Our target is a branched-chain amino acid ABC transporter from Neisseriaceae.

The target sequence, possibly one domain of the protein: MNPDYQRALQQLDELMVFFRSTGEVSCTVAEQEDIILIKLNSLKHTLKPEDTRAIHNIDRYYRRHIRHDHD

The starting nanobody, numbered sequentially along its chain: EVQLVESGGGVVQPGGSLRLSCAASGFTLSKYLMYWYRQAAGIERELIASIYSNGGTYYVDSVKGRFTISRDNSENTMYLQMNSLRAEDTGLYYCARDVASPDDDLEAFFGFYLYWGQGTLVTVSS

The two are predicted to dock like this:
């Protein structure tokens, strides 16, 4: 079991929630929002533990985009 | 060089069927997230279907149950089987691929940077 891989899967789930809920104000561009959700879902379903570059890139993206006061 | 060539468009009556093809060259099609888009006159291109590298699929509600995306890895070709066609399905149909992968540039992967084919015209008329 790879903890970096498990973290990346969780981060993808959180990104999907983020774009669905915090993007409500921008729902008027629904096709852009739909395609990023499609890409996130694709990545979640295709990511393997050995994809270390993608796992690292997910972590960096998550940290840049999911900074909240709640932590 | 990445190239995508669509074919199989034509004129068909409502309720009819067509199968579109997207011949890919310069890359292995099954390694990428691939898309079908369509464009009616005076409207922006709209996503209608996609196929993941692992074979998983996505369809927009308006085509779900009527259209089927598939691929043939030995021919490096993606297909769109369109059944129960309606007048509102009329348009120019494009296949597309992301220009970046998650390994290379995740920011660009989440952007709207796609390679496009030239399109194939589908006309549904009585």
């Amino acid at each position: 079991m790879n903890p970096d891989y498990q973290r990346a899967l969780q981060q993808l789930d959180e990104l999907m929630v983020f774009f669905r809920s915090t993007g409500e104000v921008s729902c008027t561009v629904a096709e852009q929002e739909d395609i990023i959700l499609i890409k996130l879902n694709s990545l979640k379903h295709t990511l393997k533990p050995e994809d270390t570059r993608a796992i690292h890139n997910i972590d960096r993206y998550y940290r840049r985009h999911i900074r909240h006061d709640h932590d | 060089e990445v190239q995508l060539v669509e074919s199989g468009g034509g004129v068909v009556q409502p309720g009819g069927s067509l199968r579109l093809s997207c011949a890919a060259s310069g890359f292995t099609l099954s390694k990428y997230l691939m898309y079908w888009y369509r464009q009616a006159a005076g409207i922006e291109r709209e996503l209608i279907a996609s196929i993941y590298s692992n074979g998983g699929t996505y369809y927009v509600d308006s085509v779900k149950g009527r259209f089927t995306i598939s691929r043939d890895n030995s021919e490096n070709t993606m297909y769109l089987q369109m059944n129960s066609l309606r007048a509102e399905d009329t348009g120019l149909y494009y296949c597309a691929r992301d220009v970046a992968s998650p390994d290379d540039d995740l920011e660009a992967f989440f952007g709207f940077y796609l390679y496009w084919g030239q399109g194939t015209l589908v006309t549904v008329s009585s």

Every structure and binding effect here is computed, and none has been measured.

Our first candidate carries L106I, and relative to the starting design, it makes the predicted interaction much stronger. Position 106 lies in the binder's CDR3 loop, where leucine rests against the target's Asn57, Ile58 and Tyr61. Isoleucine has the same partners, and the new contacts appear elsewhere: the binder's Phe109 and Phe110 now reach target Leu43, and its Leu114 meets target Ile35. Isoleucine branches closer to the backbone than leucine does, so it may settle the loop more snugly against the target's helices. We carry Ile106 forward.

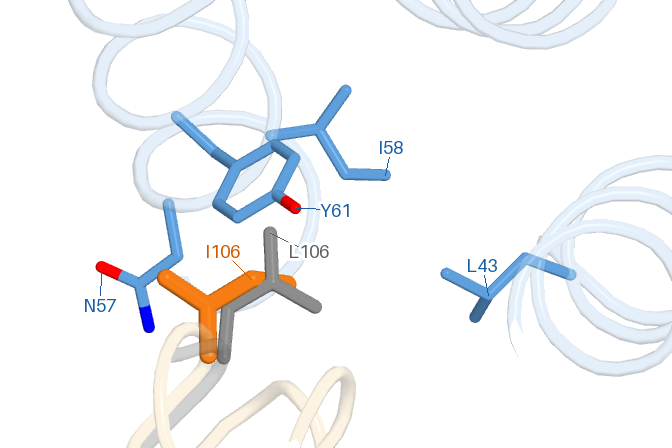
L106I, with the old side chain in gray, the new one in orange, and target residues Leu43, Asn57, Ile58 and Tyr61 in blue. In every panel, a dashed line is a polar contact in that particular model; some don't hold up in repeat predictions, and the text doesn't count them.

Now, when it comes to L114F, modelled binding improves on the best design so far. Leucine at this CDR3 position touches target Ile35, whereas phenylalanine lies against target Lys39. Remember that lysine has a long hydrocarbon stem beneath its charged tip. A flat ring can cover that stem, which plausibly outweighs the contact given up. We keep Phe114 alongside Ile106.

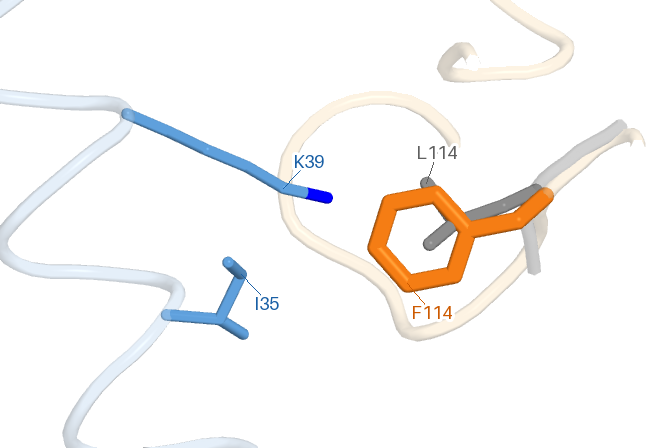
L114F beside target residues Ile35 and Lys39.

Let's talk about L33S. It hurts predicted binding badly. In CDR1, Leu33 sits against the target's Lys39 and Ser42, while the small, polar serine only grazes Ser42. The effects spread: binder Tyr35 leaves target Ile35, binder Tyr52 stops packing against target Asn41, and binder Phe110 loses target Leu43. Tyr52 does pick up target Thr46, and binder Asp104 forms a salt bridge with target Arg53, but these apparently cannot replace the packing that leucine supports. Leu33 stays.

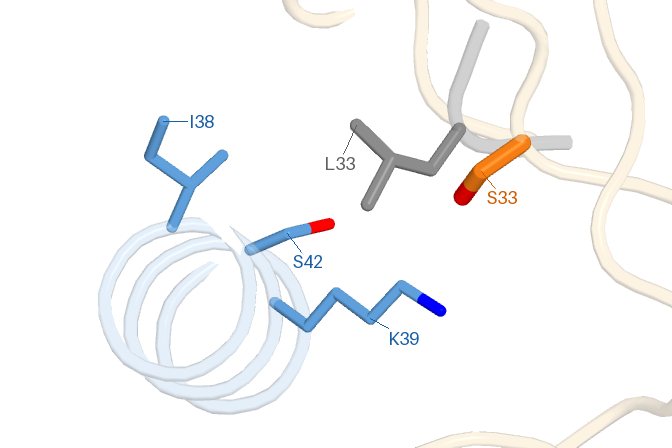
L33S with the target's Ile38, Lys39 and Ser42.

F109L yields a binder that is expected to grip far less firmly than the best design so far. Phe109, in CDR3, lies against target Lys39 and Leu43, and its backbone forms a hydrogen bond with Lys39. The leucine version has no reliable predicted placement, so we can't say which contacts survive. Leucine is hydrophobic too, which suggests that the ring's size or shape matters here. We retain Phe109.

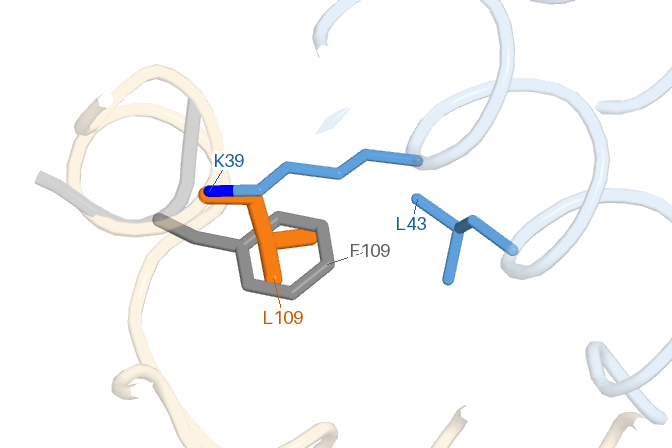
F109L next to target Lys39 and Leu43.

With I106L in place, computed binding is weaker than for the best design so far. This candidate restores the original leucine, now in the presence of Phe114. Both side chains touch the target's Asn57, Ile58 and Tyr61, so the contacts don't explain the difference. Still, the preference for isoleucine holds with either leucine or phenylalanine at binder position 114, and we stay with Ile106.

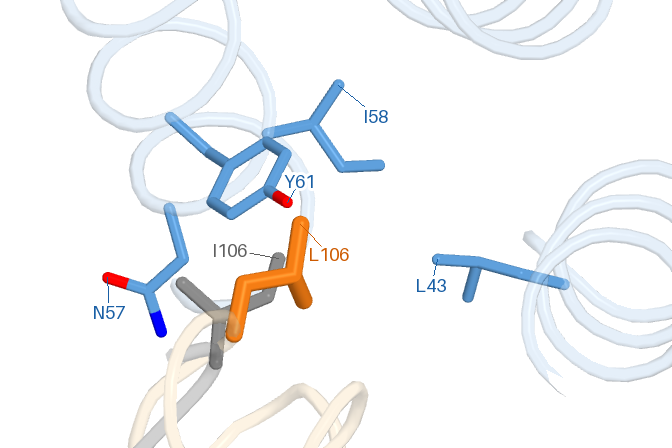
I106L among target residues Leu43, Asn57, Ile58 and Tyr61.

The next swap is I106Y, and predicted affinity falls sharply. Tyrosine keeps target Asn57 and Tyr61 but trades Ile58 for Arg60. Elsewhere, binder Asn54 loses its hydrogen bond to the backbone of target His45 and its contact with Thr46, and binder Pro102 moves from target Leu43 to Asp51. The binder's Leu33 and Tyr52 gain contact with target Ile38, without rescuing the result. A reasonable reading is that the bulky ring doesn't fit where isoleucine does, and that accommodating it disturbs distant parts of the interface. We set it aside.

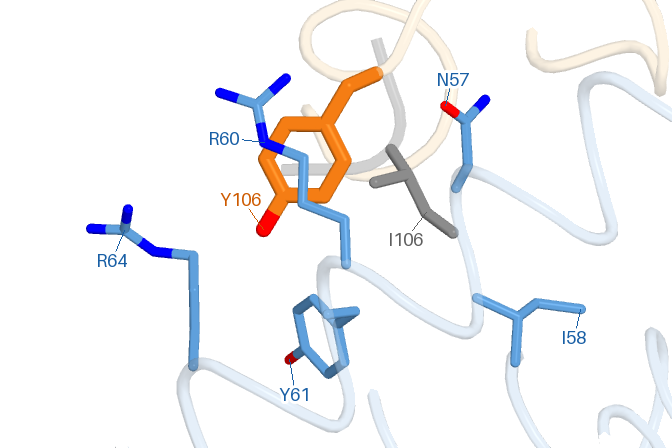
I106Y with target residues Asn57, Ile58, Arg60, Tyr61 and Arg64.

Relative to the best design so far, F110L makes the modelled interaction neither clearly stronger nor weaker. Phe110, in CDR3, covers a largely hydrophobic patch formed by the target's Ile36, Lys39, Leu40, Leu43 and Tyr61. Leucine reaches all of these except Leu43, and the hydrogen bond from binder Glu107 to target His65 also drops out. Presumably enough of the patch remains covered. Notice that the same swap was very costly next door, at position 109. With nothing gained, we keep Phe110.

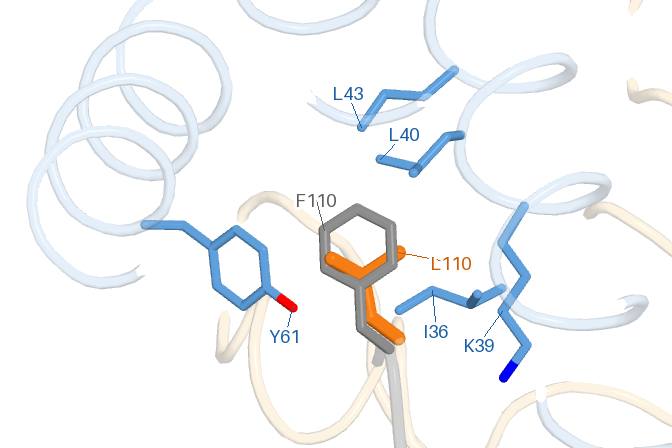
F110L against the target's Ile36, Lys39, Leu40, Leu43 and Tyr61.

When it comes to I106V, predicted binding gets worse. Valine branches like isoleucine but is one carbon smaller. It still touches target Asn57 and Tyr61, yet no longer reaches Ile58, and binder Glu107 loses its hydrogen bond to target His65. That bond also vanished with F110L at no clear cost, so the missing hydrophobic reach is the likelier cause. Taken with leucine and tyrosine, this suggests that the site favors isoleucine's particular combination of length and branching. Ile106 remains.

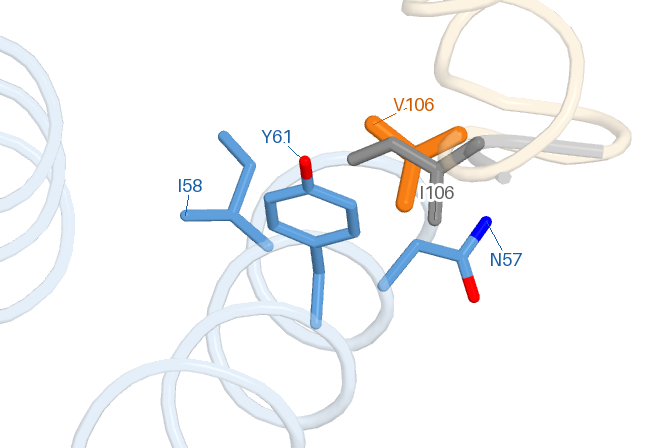
I106V beside target Asn57, Ile58 and Tyr61.

Let's turn to F110Y. It does serious harm to computed binding. Tyrosine adds just a hydroxyl to the ring that sits among target Ile36, Lys39, Leu40, Leu43 and Tyr61. The resulting complex is too uncertain for us to read new contacts from it. Burying a hydroxyl without a hydrogen-bond partner is generally costly, however, and that could explain why this position accepts leucine but not tyrosine. We leave Phe110 as it is.

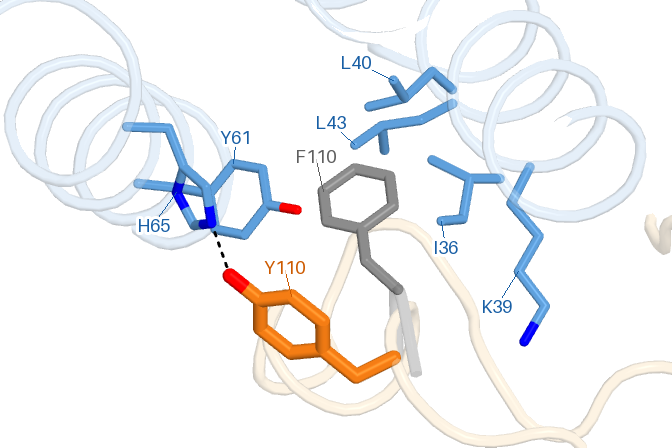
F110Y with target residues Ile36, Lys39, Leu40, Leu43, Tyr61 and His65.

Y58N gives a binder predicted to hold on about as firmly as the best design so far. Tyr58, in CDR2, leans on target Ile38, and the smaller, polar asparagine maintains that contact. The aromatic ring therefore seems to contribute little that asparagine cannot supply. The swap offers no advantage, so Tyr58 stays.

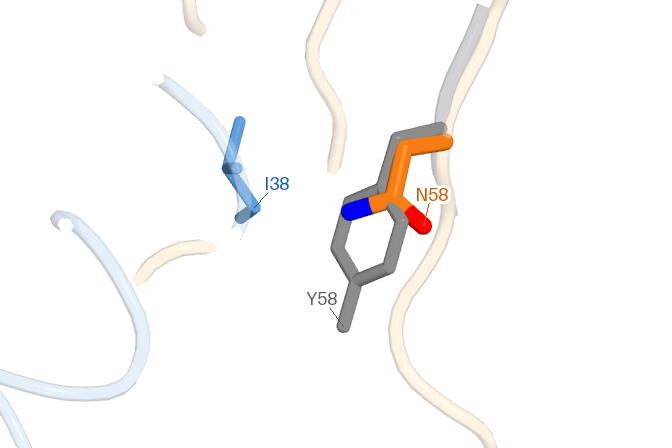
Y58N next to target Ile38.

With D103W in place, expected binding is about the same as for the best design so far. Asp103, in CDR3, uses its backbone to hydrogen-bond with target Arg53 and Asn57, and it also bonds to the backbone of target Ala54. Tryptophan gives up the Ala54 bond but preserves those made by its own backbone. That may be why such a large change in size and charge passes with so little effect. We continue with Asp103.

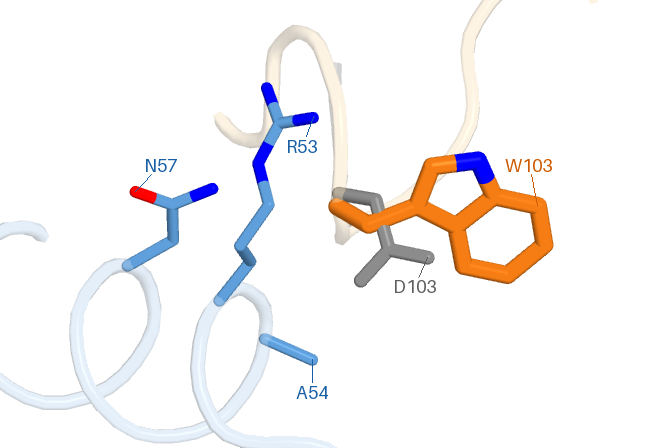
D103W alongside the target's Arg53, Ala54 and Asn57.

Next the binder is modified through F109D, and its modelled affinity drops steeply. The ring that covers target Lys39 and Leu43 becomes a short, negatively charged side chain. You might imagine aspartate pairing with that lysine, but no dependable bound arrangement emerges to support the idea. Since leucine also fares poorly here, the simplest inference is that both swaps remove a broad packing surface that the loop needs. Phe109 is kept.

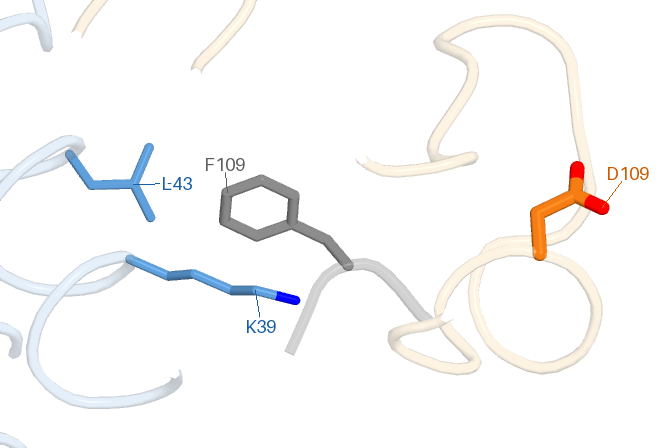
F109D laid onto the earlier design's pose, with target Lys39 and Leu43.

Compared with the best design so far, L33F weakens the predicted interaction. Where leucine touches target Lys39 and Ser42, phenylalanine touches Ser42, Leu43 and Thr46, and the binder shifts on the target. Binder Ser50 gains a hydrogen bond to target Ser42. Binder Tyr52 moves onto target Leu43 and Thr46, surrendering its hydrogen bond and packing with Asn41, while binder Tyr35 loses target Ile35. Serine seems too small for this spot and phenylalanine too large, and both lose touch with Lys39. We hold on to Leu33.

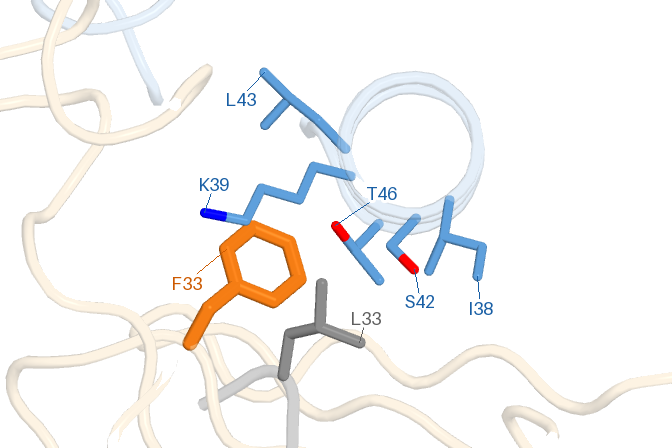
L33F among target residues Ile38, Lys39, Ser42, Leu43 and Thr46.

As for F114V, computed binding gets worse. Phenylalanine lies along target Lys39, whereas valine makes no lasting contact with the target, and binder Tyr35 slips away from target Ile35. Reach looks like the issue: valine falls short, leucine gets to Ile35, and phenylalanine gets to Lys39. Phe114 keeps its place.

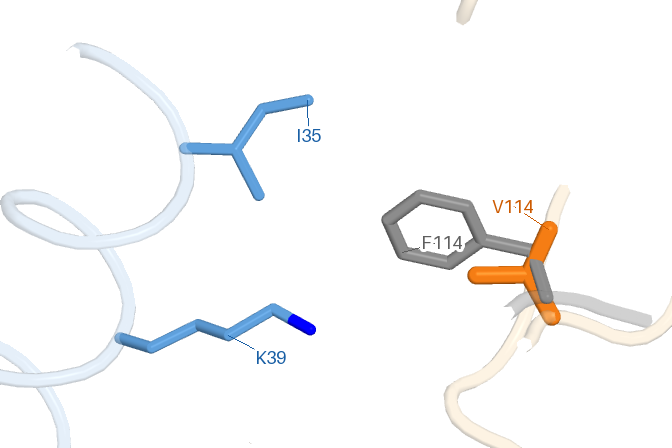
F114V with the target's Ile35 and Lys39.

Let's consider D103L. It greatly damages predicted binding. Aspartate takes part in hydrogen bonds with target Arg53, Ala54 and Asn57, but with leucine the binder cannot be positioned with any confidence. We should be careful about blaming the lost charge or the Ala54 bond, because tryptophan lacks both and is tolerated. Leucine might alter the loop's shape, though the contacts leave this unexplained. We keep Asp103.

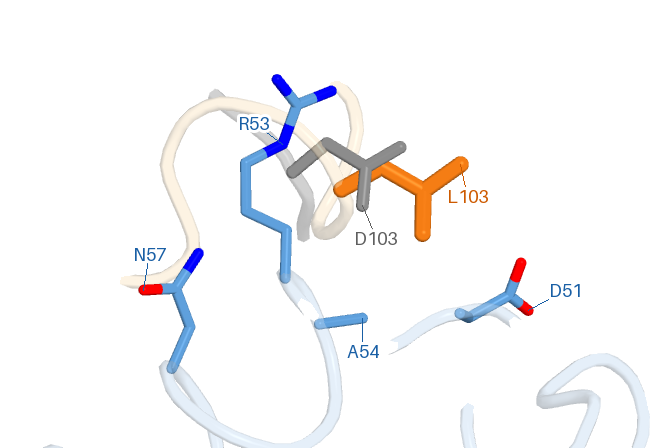
D103L near target residues Asp51, Arg53, Ala54 and Asn57.

D98Q yields a binder expected to grip much less firmly than the best design so far. Asp98, in CDR3, forms a salt bridge with target Lys39. Glutamine still touches the lysine but has no charge to offer it. Binder Glu107 also loses its hydrogen bond to target His65, while binder Leu33 gains contact with target Ile38 and binder Tyr58 gains a hydrogen bond to target Asp34. The salt bridge is probably the decisive loss, since a lysine surrounded by so many hydrophobic side chains benefits from a nearby negative charge. Asp98 stays.

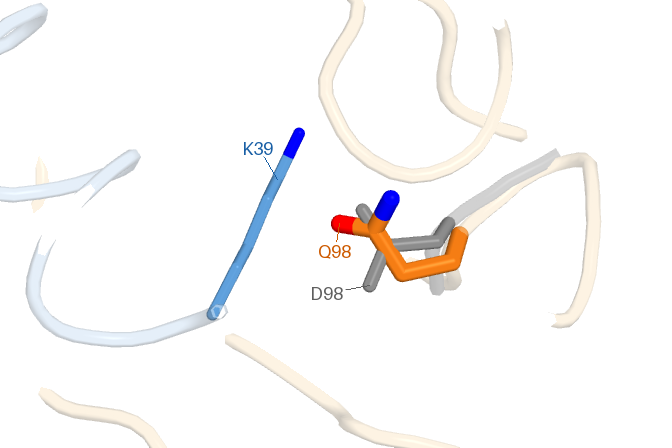
D98Q beside target Lys39.

The best design overall is therefore L106I/L114F. It is predicted to bind far better than the starting nanobody, and its interface is modelled with confidence.

Here is its sequence: EVQLVESGGGVVQPGGSLRLSCAASGFTLSKYLMYWYRQAAGIERELIASIYSNGGTYYVDSVKGRFTISRDNSENTMYLQMNSLRAEDTGLYYCARDVASPDDDIEAFFGFYFYWGQGTLVTVSS

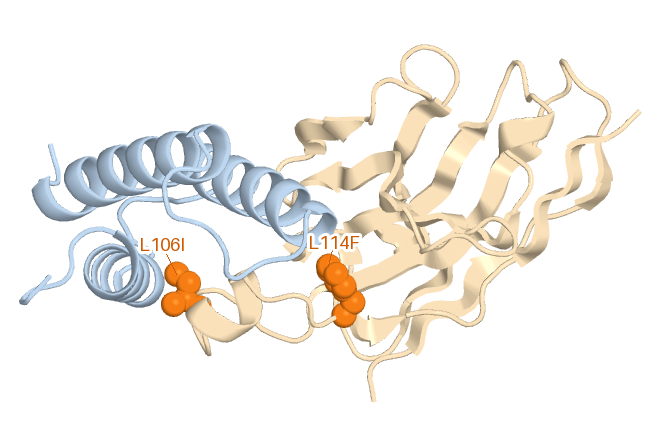
The whole final complex, with the target in pale blue, the binder in pale orange, and the side chains changed by L106I/L114F as orange spheres.

So what does this target want from a binder? The predictions favor one that surrounds target Lys39. On the binder, Asp98 supplies the opposite charge, the backbones of Phe109 and Gly111 supply hydrogen bonds, and Leu33, Phe109, Phe110 and Phe114 pack around it. Among the side chains tried, that means aspartate at 98, phenylalanine at 109 and 114, and the medium-sized leucine at 33.

They also favor closely fitted hydrophobic packing nearby: isoleucine at binder position 106, against target Asn57, Ile58 and Tyr61, and either phenylalanine or leucine at 110. There is some freedom at binder position 58, which accepts asparagine, and at 103, which accepts tryptophan but not leucine. To preserve predicted binding, avoid neutralizing Asp98, removing the ring at 109, adding a hydroxyl at 110, shortening 114, or making 33 and 106 either smaller or bulkier.